Researcher: The target is thymidylate kinase from Actinomycetes: MITGRRYAALDGHDGCGKSTLAQAVAERVGAQVLKPYPDSLGDHIAWLWGGERFAEADALARSSIERVLEKSDPARPVLFDRCWSTMFTVLPESYWQAWYPLCPTVLCHADTKVVMDRLAERGEDPGDFEEHEYYQRLYRSHAALSPDTLLLDTSERPFEACVTDIVEFLSW

The starting binder is a nanobody (VHH): QLQLVESGGGLVQAGGSLRLSCTASGSGYSIGWFRQGPGKEREFVAVIYLDSGSTYYVDSVKGRFTISRDNAKNTLYLQMNSLKSEDTAVYYCAARNTSSMITFYWGKGTRVTVSS

Modelled complex:
């Protein structure tokens, strides 16, 4: 998929600290953060998922990854803010083969109450506890799909320690 | 808590027109329409994206249905023209938070019956 470039992803459910961690890690290691599913495109993908338009959702997501890479600085490593694990929450398993090999990935998770508190602090509807529990379990289950996965609990671990863990995992 | 109230359903002859409304309590949601015909799975119909205002339609309704939004009234509309018997369904307003992967919030639905 990406030949000759170092790349990895931070993935996981909303409210787990992915974006803030991605920026801090990228600054530390000289990488660039790419967001293949910005809010408007992620919303489009979710509506396609709701309509069971899985082929279109898959194509849109993979096309966006290609697009953000094309616009990126080819001399710098890439850290994706969301990638394959996000799409595996959207796509049936029959679509997953096209995503392999899976890039090295940090799967961020947090206690559900922490997630809901973080969303509320951002002015967002904190949502339903059971829905957050479901997605948290779903993302964590994706760790079994690739040995190049780090499960990172962001609930209580200090921010800088999380950054250090990710940097050590990446080995860049 | 988000609440969605649909209205505007009814009986209409094939070839006719009908306009559905959905009023949402709250902001920050993208909103669209699904429908469920007799004995069928619920299917996507149309959405208008919050950020861009762009619209997206299932192929079977393109050119016949128009989705729009009145932000002052916090109301979503679905103008349905050139109605066909296969458009007979319960139409559901649906919404989702654009910054979350949480699934859809659903209205109670409004029934549209297209007679031949």
């Amino acid at each position: 998929m990406i030949t000759g470039r170092r790349y990895a992803a931070l993935d996981g459910h909303d409210g787990c600290g992915k974006s803030t961690l991605a920026q801090a890690v990228a600054e530390r290691v000289g990488a660039q953060v790419l967001k293949p599913y910005p809010d408007s495109l992620g919303d489009h993908i979710a509506w396609l998922w709701g309509g069971e338009r899985f082929a279109e959702a898959d194509a849109l997501a993979r096309s966006s990854i290609e697009r953000v890479l094309e616009k990126s600085d080819p001399a710098r490593p890439v850290l994706f803010d969301r990638c394959w694990s996000t799409m595996f929450t959207v796509l049936p398993e029959s679509y997953w083969q096209a995503w392999y090999p899976l890039c090295p990935t940090v799967l961020c998770h947090a206690d559900t109450k922490v997630v809901m508190d973080r969303l509320a602090e951002r002015g967002e509807d904190p949502g339903d506890f059971e829905e957050h529990e479901y997605y948290q379990r779903l993302y964590r289950s994706h760790a079994a799909l690739s040995p190049d996965t780090l499960l990172l609990d962001t609930s209580e671990r200090p921010f800088e320690a999380c950054v250090t863990d990710i940097v050590e995992f990446l080995s860049w | 808590q988000l609440q969605l109230v649909e209205s505007g359903g009814g009986l209409v002859q094939a070839g006719g027109s009908l306009r559905l409304s959905c009023t949402a309590s709250g902001s920050g949601y993208s909103i669209g329409w699904f429908r469920q015909g007799p004995g069928k799975e619920r299917e996507f119909v149309a959405v208008i994206y919050l950020d861009s205002g762009s619209t997206y339609y299932v192929d079977s309704v393109k050119g016949r249905f128009t989705i729009s939004r009145d932000n002052a009234k916090n109301t979503l509309y679905l103008q349905m023209n050139s109605l066909k018997s296969e458009d007979t369904a319960v139409y559901y307003c649906a919404a989702r938070n654009t910054s979350s992967m949480i699934t859809f919030y659903w209205g109670k639905g409004t029934r549209v019956t297209v007679s031949s």

Where do they meet?

Modeller: Every structure and binding outcome here is a model's prediction, with no measurement behind it. Numbering runs sequentially along each chain, not by an antibody scheme.

The site centres on a helical stretch of the target carrying D43, H44, W47 and W49, with R53 just beyond it and acidic D14, E124 and D125 in nearby loops. The binder's framework and its variable loops, the CDRs, surround target W47, while CDR3 also reaches the acidic loops.

Researcher: How does S30→N, in the binder's CDR1, fare?

Modeller: It is predicted to bind worse than the start. S30 hydrogen-bonds to target D43 and W47 and rests against the tryptophan. With asparagine, the binder cannot be placed reliably, so the start remains the working design.

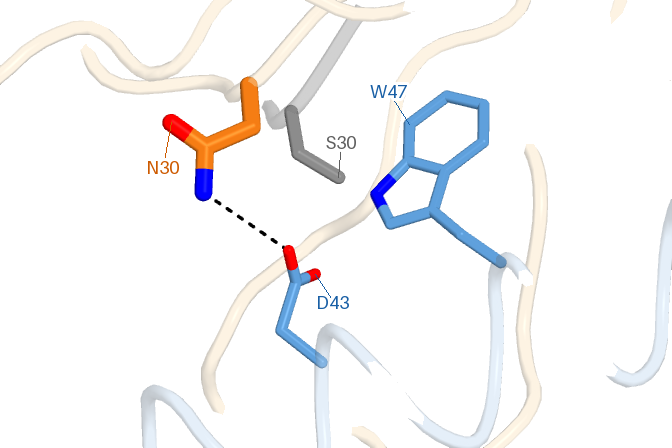
S30→N beside target D43 and W47, with the old side chain gray, the new one orange and target residues blue. These views use one predicted model apiece and draw its polar contacts as dashes; the text goes by what most predictions agree on, which may be fewer bonds.

Researcher: And S30→R?

Modeller: That also underperforms in silico, again without a dependable bound structure. Asparagine and arginine can both donate hydrogen bonds, so serine's advantage may be that it is small enough to make them in a tight space.

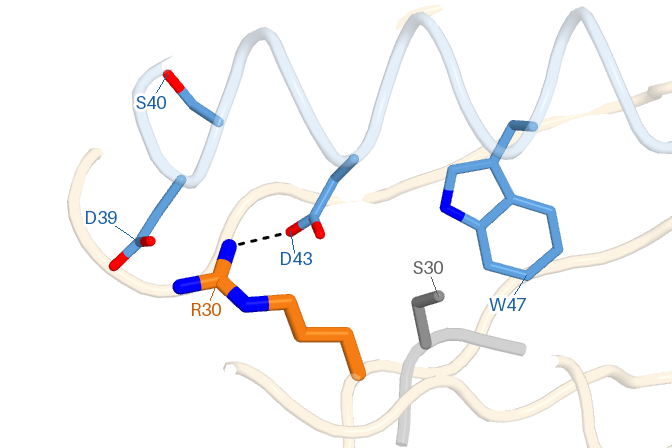
S30→R with target D39, S40, D43 and W47.

Researcher: What about G32→Y, at the end of that loop?

Modeller: The design is predicted to bind worse. G32 only grazes target W47, and the tyrosine variant's placement is uncertain. Glycine has no side chain, so it may leave room that the target's tryptophan needs.

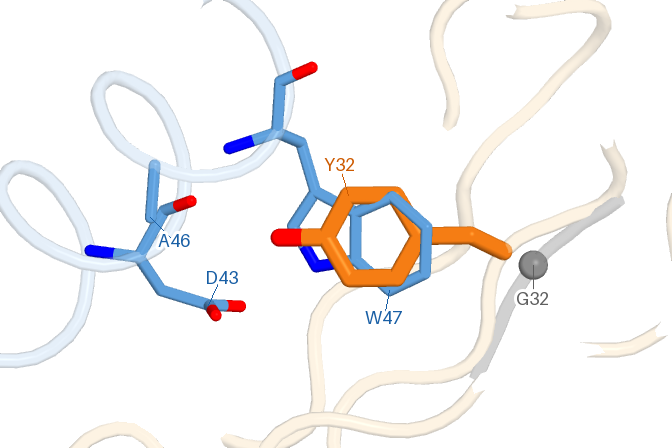
G32→Y laid onto the earlier design's pose, with target D43, A46 and W47.

Researcher: What happens with T98→P and I102→F together in CDR3?

Modeller: The pair outperforms the start in silico and becomes the working design. P98 lies against target D43, as threonine does. Where I102 contacts target H132, F102 settles against A46, W49, T86 and V90. An aromatic ring plausibly suits that largely nonpolar patch, and proline may stiffen the loop, but neither change can be credited alone.

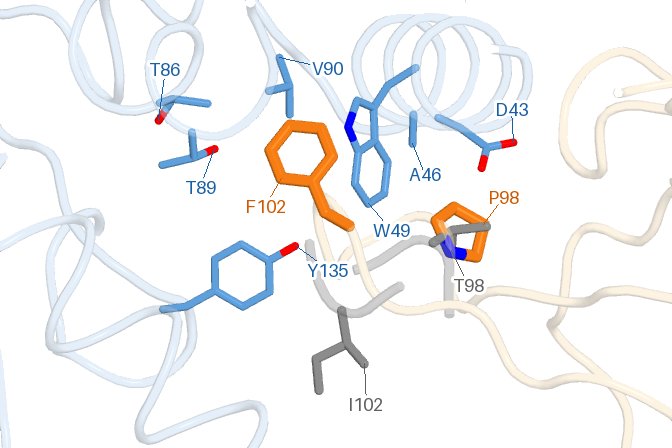
T98→P and I102→F with target residues including D43, A46, W49, T86 and V90.

Researcher: On that background, what does V47→M do?

Modeller: It underperforms in silico, so valine stays. Either side chain at binder position 47 touches target W47, but with methionine the binder's Y49 loses its own contact with that ring. The longer chain may disturb its neighbour's fit.

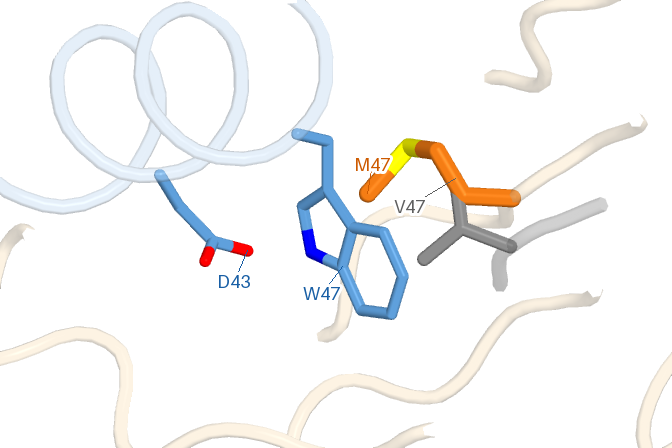
Binder V47→M beside target D43 and W47.

Researcher: How about L50→Y in CDR2 with S99→D in CDR3?

Modeller: Together they are predicted to bind worse. L50 has no consistent target contact, and Y50 merely brushes D43. S99 lightly touches target D14, D39 and E124, whereas D99 puts a negative charge close to D39. Binder S30 also loses its hydrogen bond to target W47. Charge repulsion is a plausible cause, though the two changes are not separated.

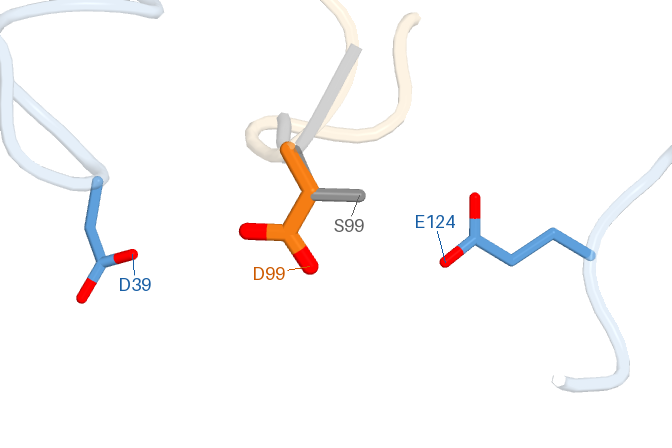
S99→D with target D39 and E124.

Researcher: Does N97→F make a difference?

Modeller: It performs about the same in silico. Neither residue keeps a steady hold on the target in this design, which may explain the tolerance. The working design retains N97.

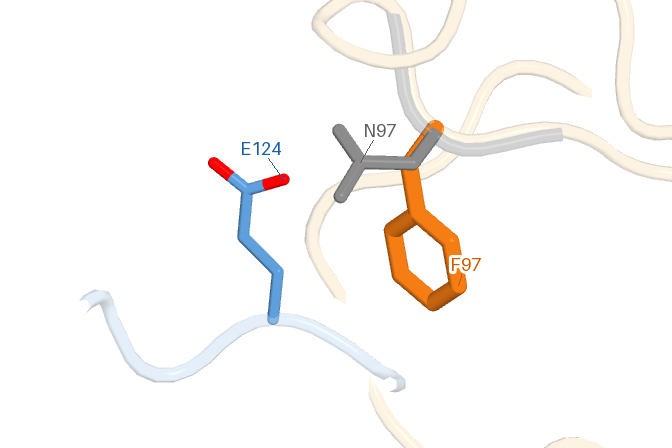
N97→F shown with target E124.

Researcher: And next door, R96→Y?

Modeller: That design is predicted to bind far worse. R96 forms a salt bridge with target D43 and lies along A46 and W47, while the tyrosine variant has no trustworthy pose. Arginine seems to supply both a positive tip and a long packing surface, a combination tyrosine cannot match.

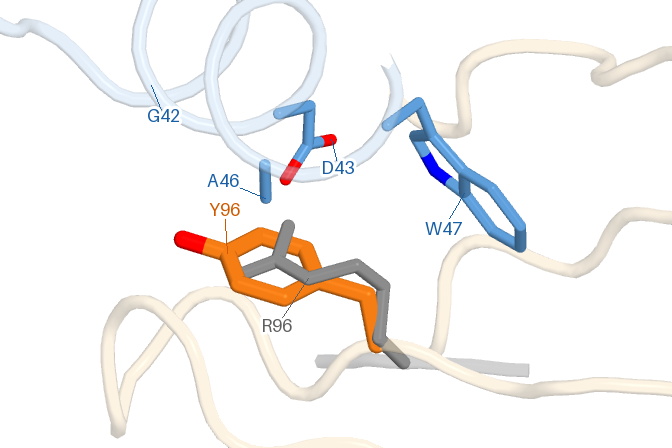
R96→Y with target G42, D43, A46 and W47.

Researcher: What does D51→K do in CDR2?

Modeller: It underperforms by a wide margin in silico. D51 sits against target S40, and with lysine no reliable complex emerges. That contact alone doesn't explain so large an effect.

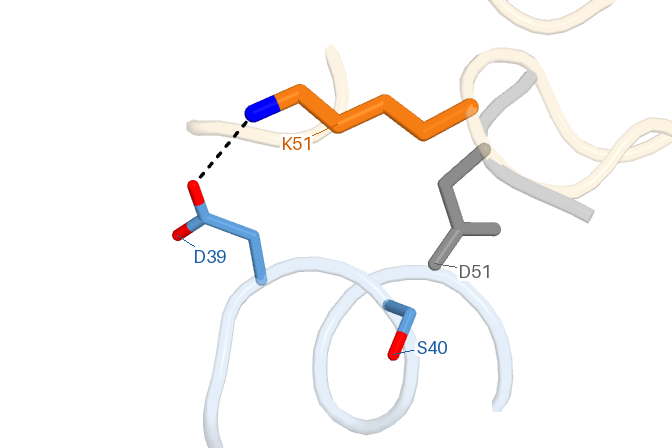
D51→K beside target D39 and S40.

Researcher: Back at position 32, how does G32→K compare?

Modeller: It is predicted to bind much worse than the working design. Glycine's light touch on target W47 gives way to an uncertain binding arrangement. Both tyrosine and lysine do poorly here, suggesting a shortage of space, and burying a charge could add to the cost.

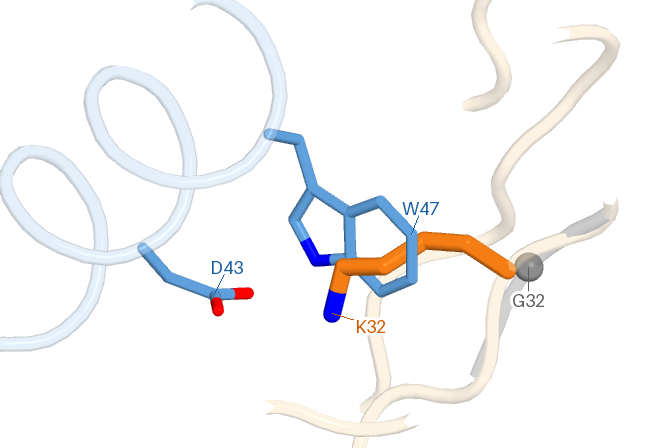
G32→K laid onto the earlier design's pose, with target D43 and W47.

Researcher: And its neighbour, I31→M?

Modeller: This change outperforms the working design in silico and is carried forward. Isoleucine and methionine both only skim target W47, so the contacts don't account for the gain.

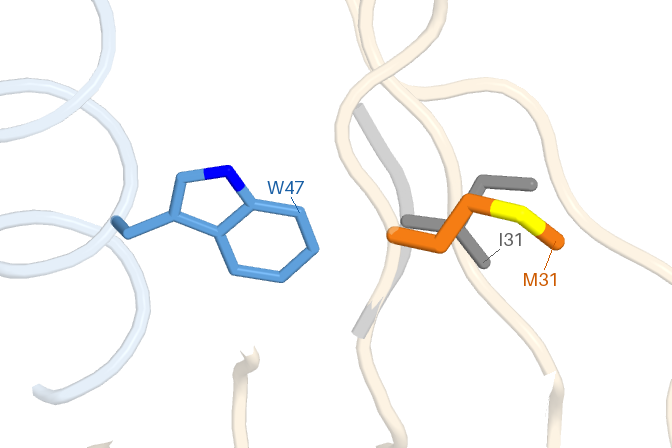
I31→M near target W47.

Researcher: What comes of Y49→D in CDR2?

Modeller: The design is predicted to bind far worse. Y49 presses against target H44 and W47, and with aspartate the binder's position is in doubt. The change removes a broad packing surface and probably brings a negative charge near target D43.

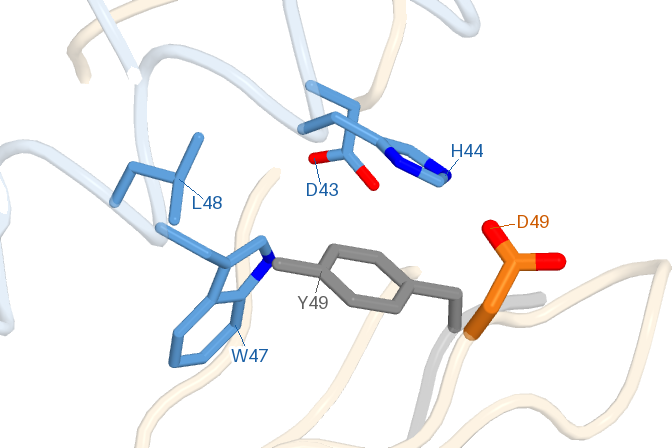
Y49→D laid onto the earlier design's pose, with target D43, H44, W47 and L48.

Researcher: What about the same substitution further along, Y56→D?

Modeller: That one is predicted to bind better, and it joins the working design. Y56 hydrogen-bonds to and leans on target R53, whereas D56 forms a salt bridge with it. The partner here is positively charged, which likely explains why aspartate suits this position and not binder position 49.

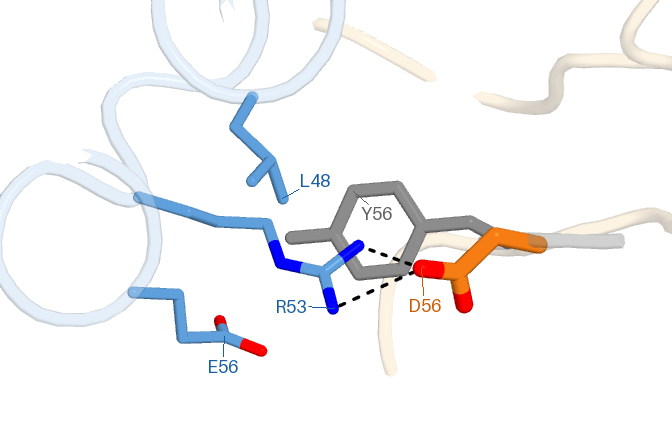
Y56→D with target L48, R53 and E56.

Researcher: How does F104→L, late in CDR3, turn out?

Modeller: In silico, it underperforms heavily. F104 contacts target W47 and W49, but leucine reaches only W47. Binder R96 also loses its packing against target A46 and W47, and P98 its contact with D43, although M101 gains one with target Y37. The phenyl ring appears to span the tryptophans and help seat the rest of the loop.

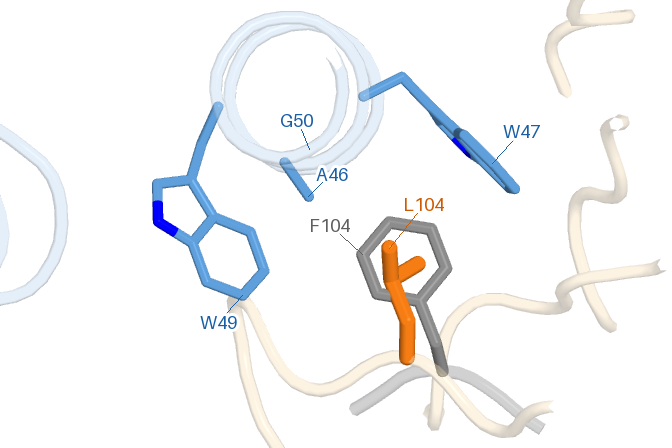
F104→L with target A46, W47, W49 and G50.

Researcher: And Y49→L?

Modeller: It is predicted to bind worse, so tyrosine stays. Leucine keeps the contact with target H44 but loses W47. Taken with the aspartate result, this suggests that a nonpolar side chain does part of the job, while the aromatic ring reaches both partners.

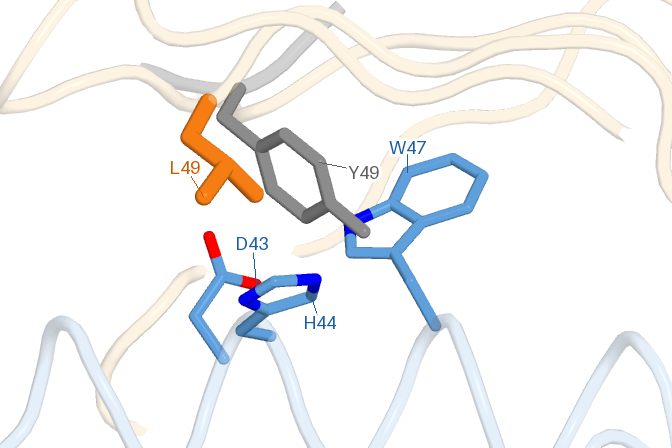
Y49→L beside target D43, H44 and W47.

Researcher: What is the effect of P98→H?

Modeller: It underperforms the working design in silico. P98 rests on target D43, while histidine contacts D39 instead, and binder M101 loses its packing against target R82. A compact residue may hold this part of CDR3 in better register.

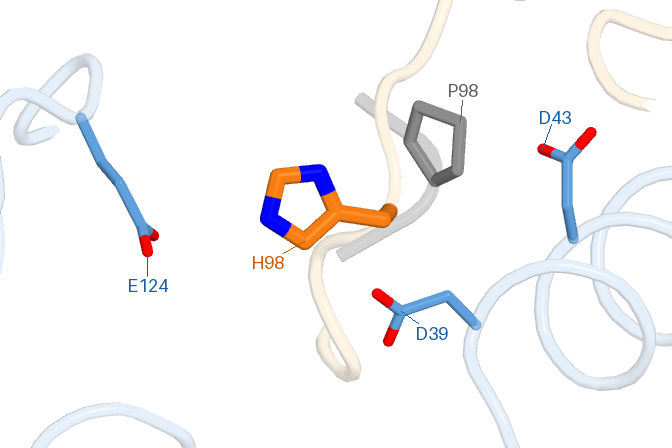
P98→H with target D39, D43 and E124.

Researcher: How about S100→R in the same loop?

Modeller: It is predicted to bind better and is kept. S100 hydrogen-bonds to target D14. R100 forms salt bridges with D14 and E124, lies against D14 and L119, and hydrogen-bonds to the backbone of D125. Elsewhere, binder N97 and S99 gain hydrogen bonds to target E124, and the backbone of binder L2 gains one to D125, while Y105 loses its bond to that residue. A long, positive side chain seems well suited to bridging these acidic loops.

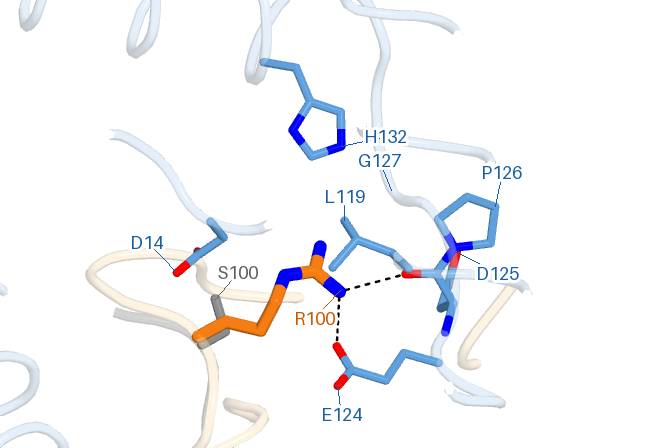
S100→R with target residues including D14, L119, E124 and D125.

Researcher: Which design ranks highest overall?

Modeller: The one carrying I31→M, Y56→D, T98→P, S100→R and I102→F, which is predicted to bind far better than the start and has a confidently modelled interface. Its sequence is: QLQLVESGGGLVQAGGSLRLSCTASGSGYSMGWFRQGPGKEREFVAVIYLDSGSTDYVDSVKGRFTISRDNAKNTLYLQMNSLKSEDTAVYYCAARNPSRMFTFYWGKGTRVTVSS

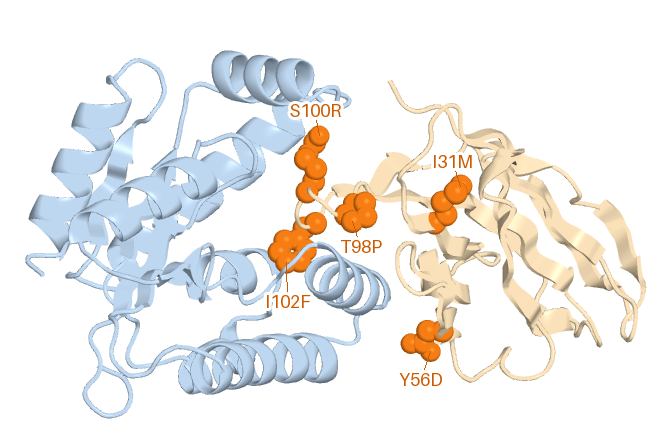
The whole final complex, with the target pale blue, the binder pale orange and side chains that differ from the start as orange spheres.

Researcher: So what does this target want from a binder?

Modeller: The predictions favor a close fit around target W47, built from binder F34, F44, V47 and A94, with aromatic rings at 49 and 104 and small residues at 30 and 32. They favor charges placed against specific partners: binder R96 with target D43, R100 with D14 and E124, and D56 with R53. Binder F102, on the patch around target W49 and V90, is favored together with P98, and M31 is preferred for reasons the contacts leave open.

They disfavor larger side chains at binder positions 30, 32 and 47, losing the ring at 49 or 104, tyrosine at 96, histidine at 98, and possibly an acid at 99 beside target D39. Positive charge is no general recipe for this acidic site either, since arginine at 30 and lysine at 32 or 51 are all predicted to weaken binding.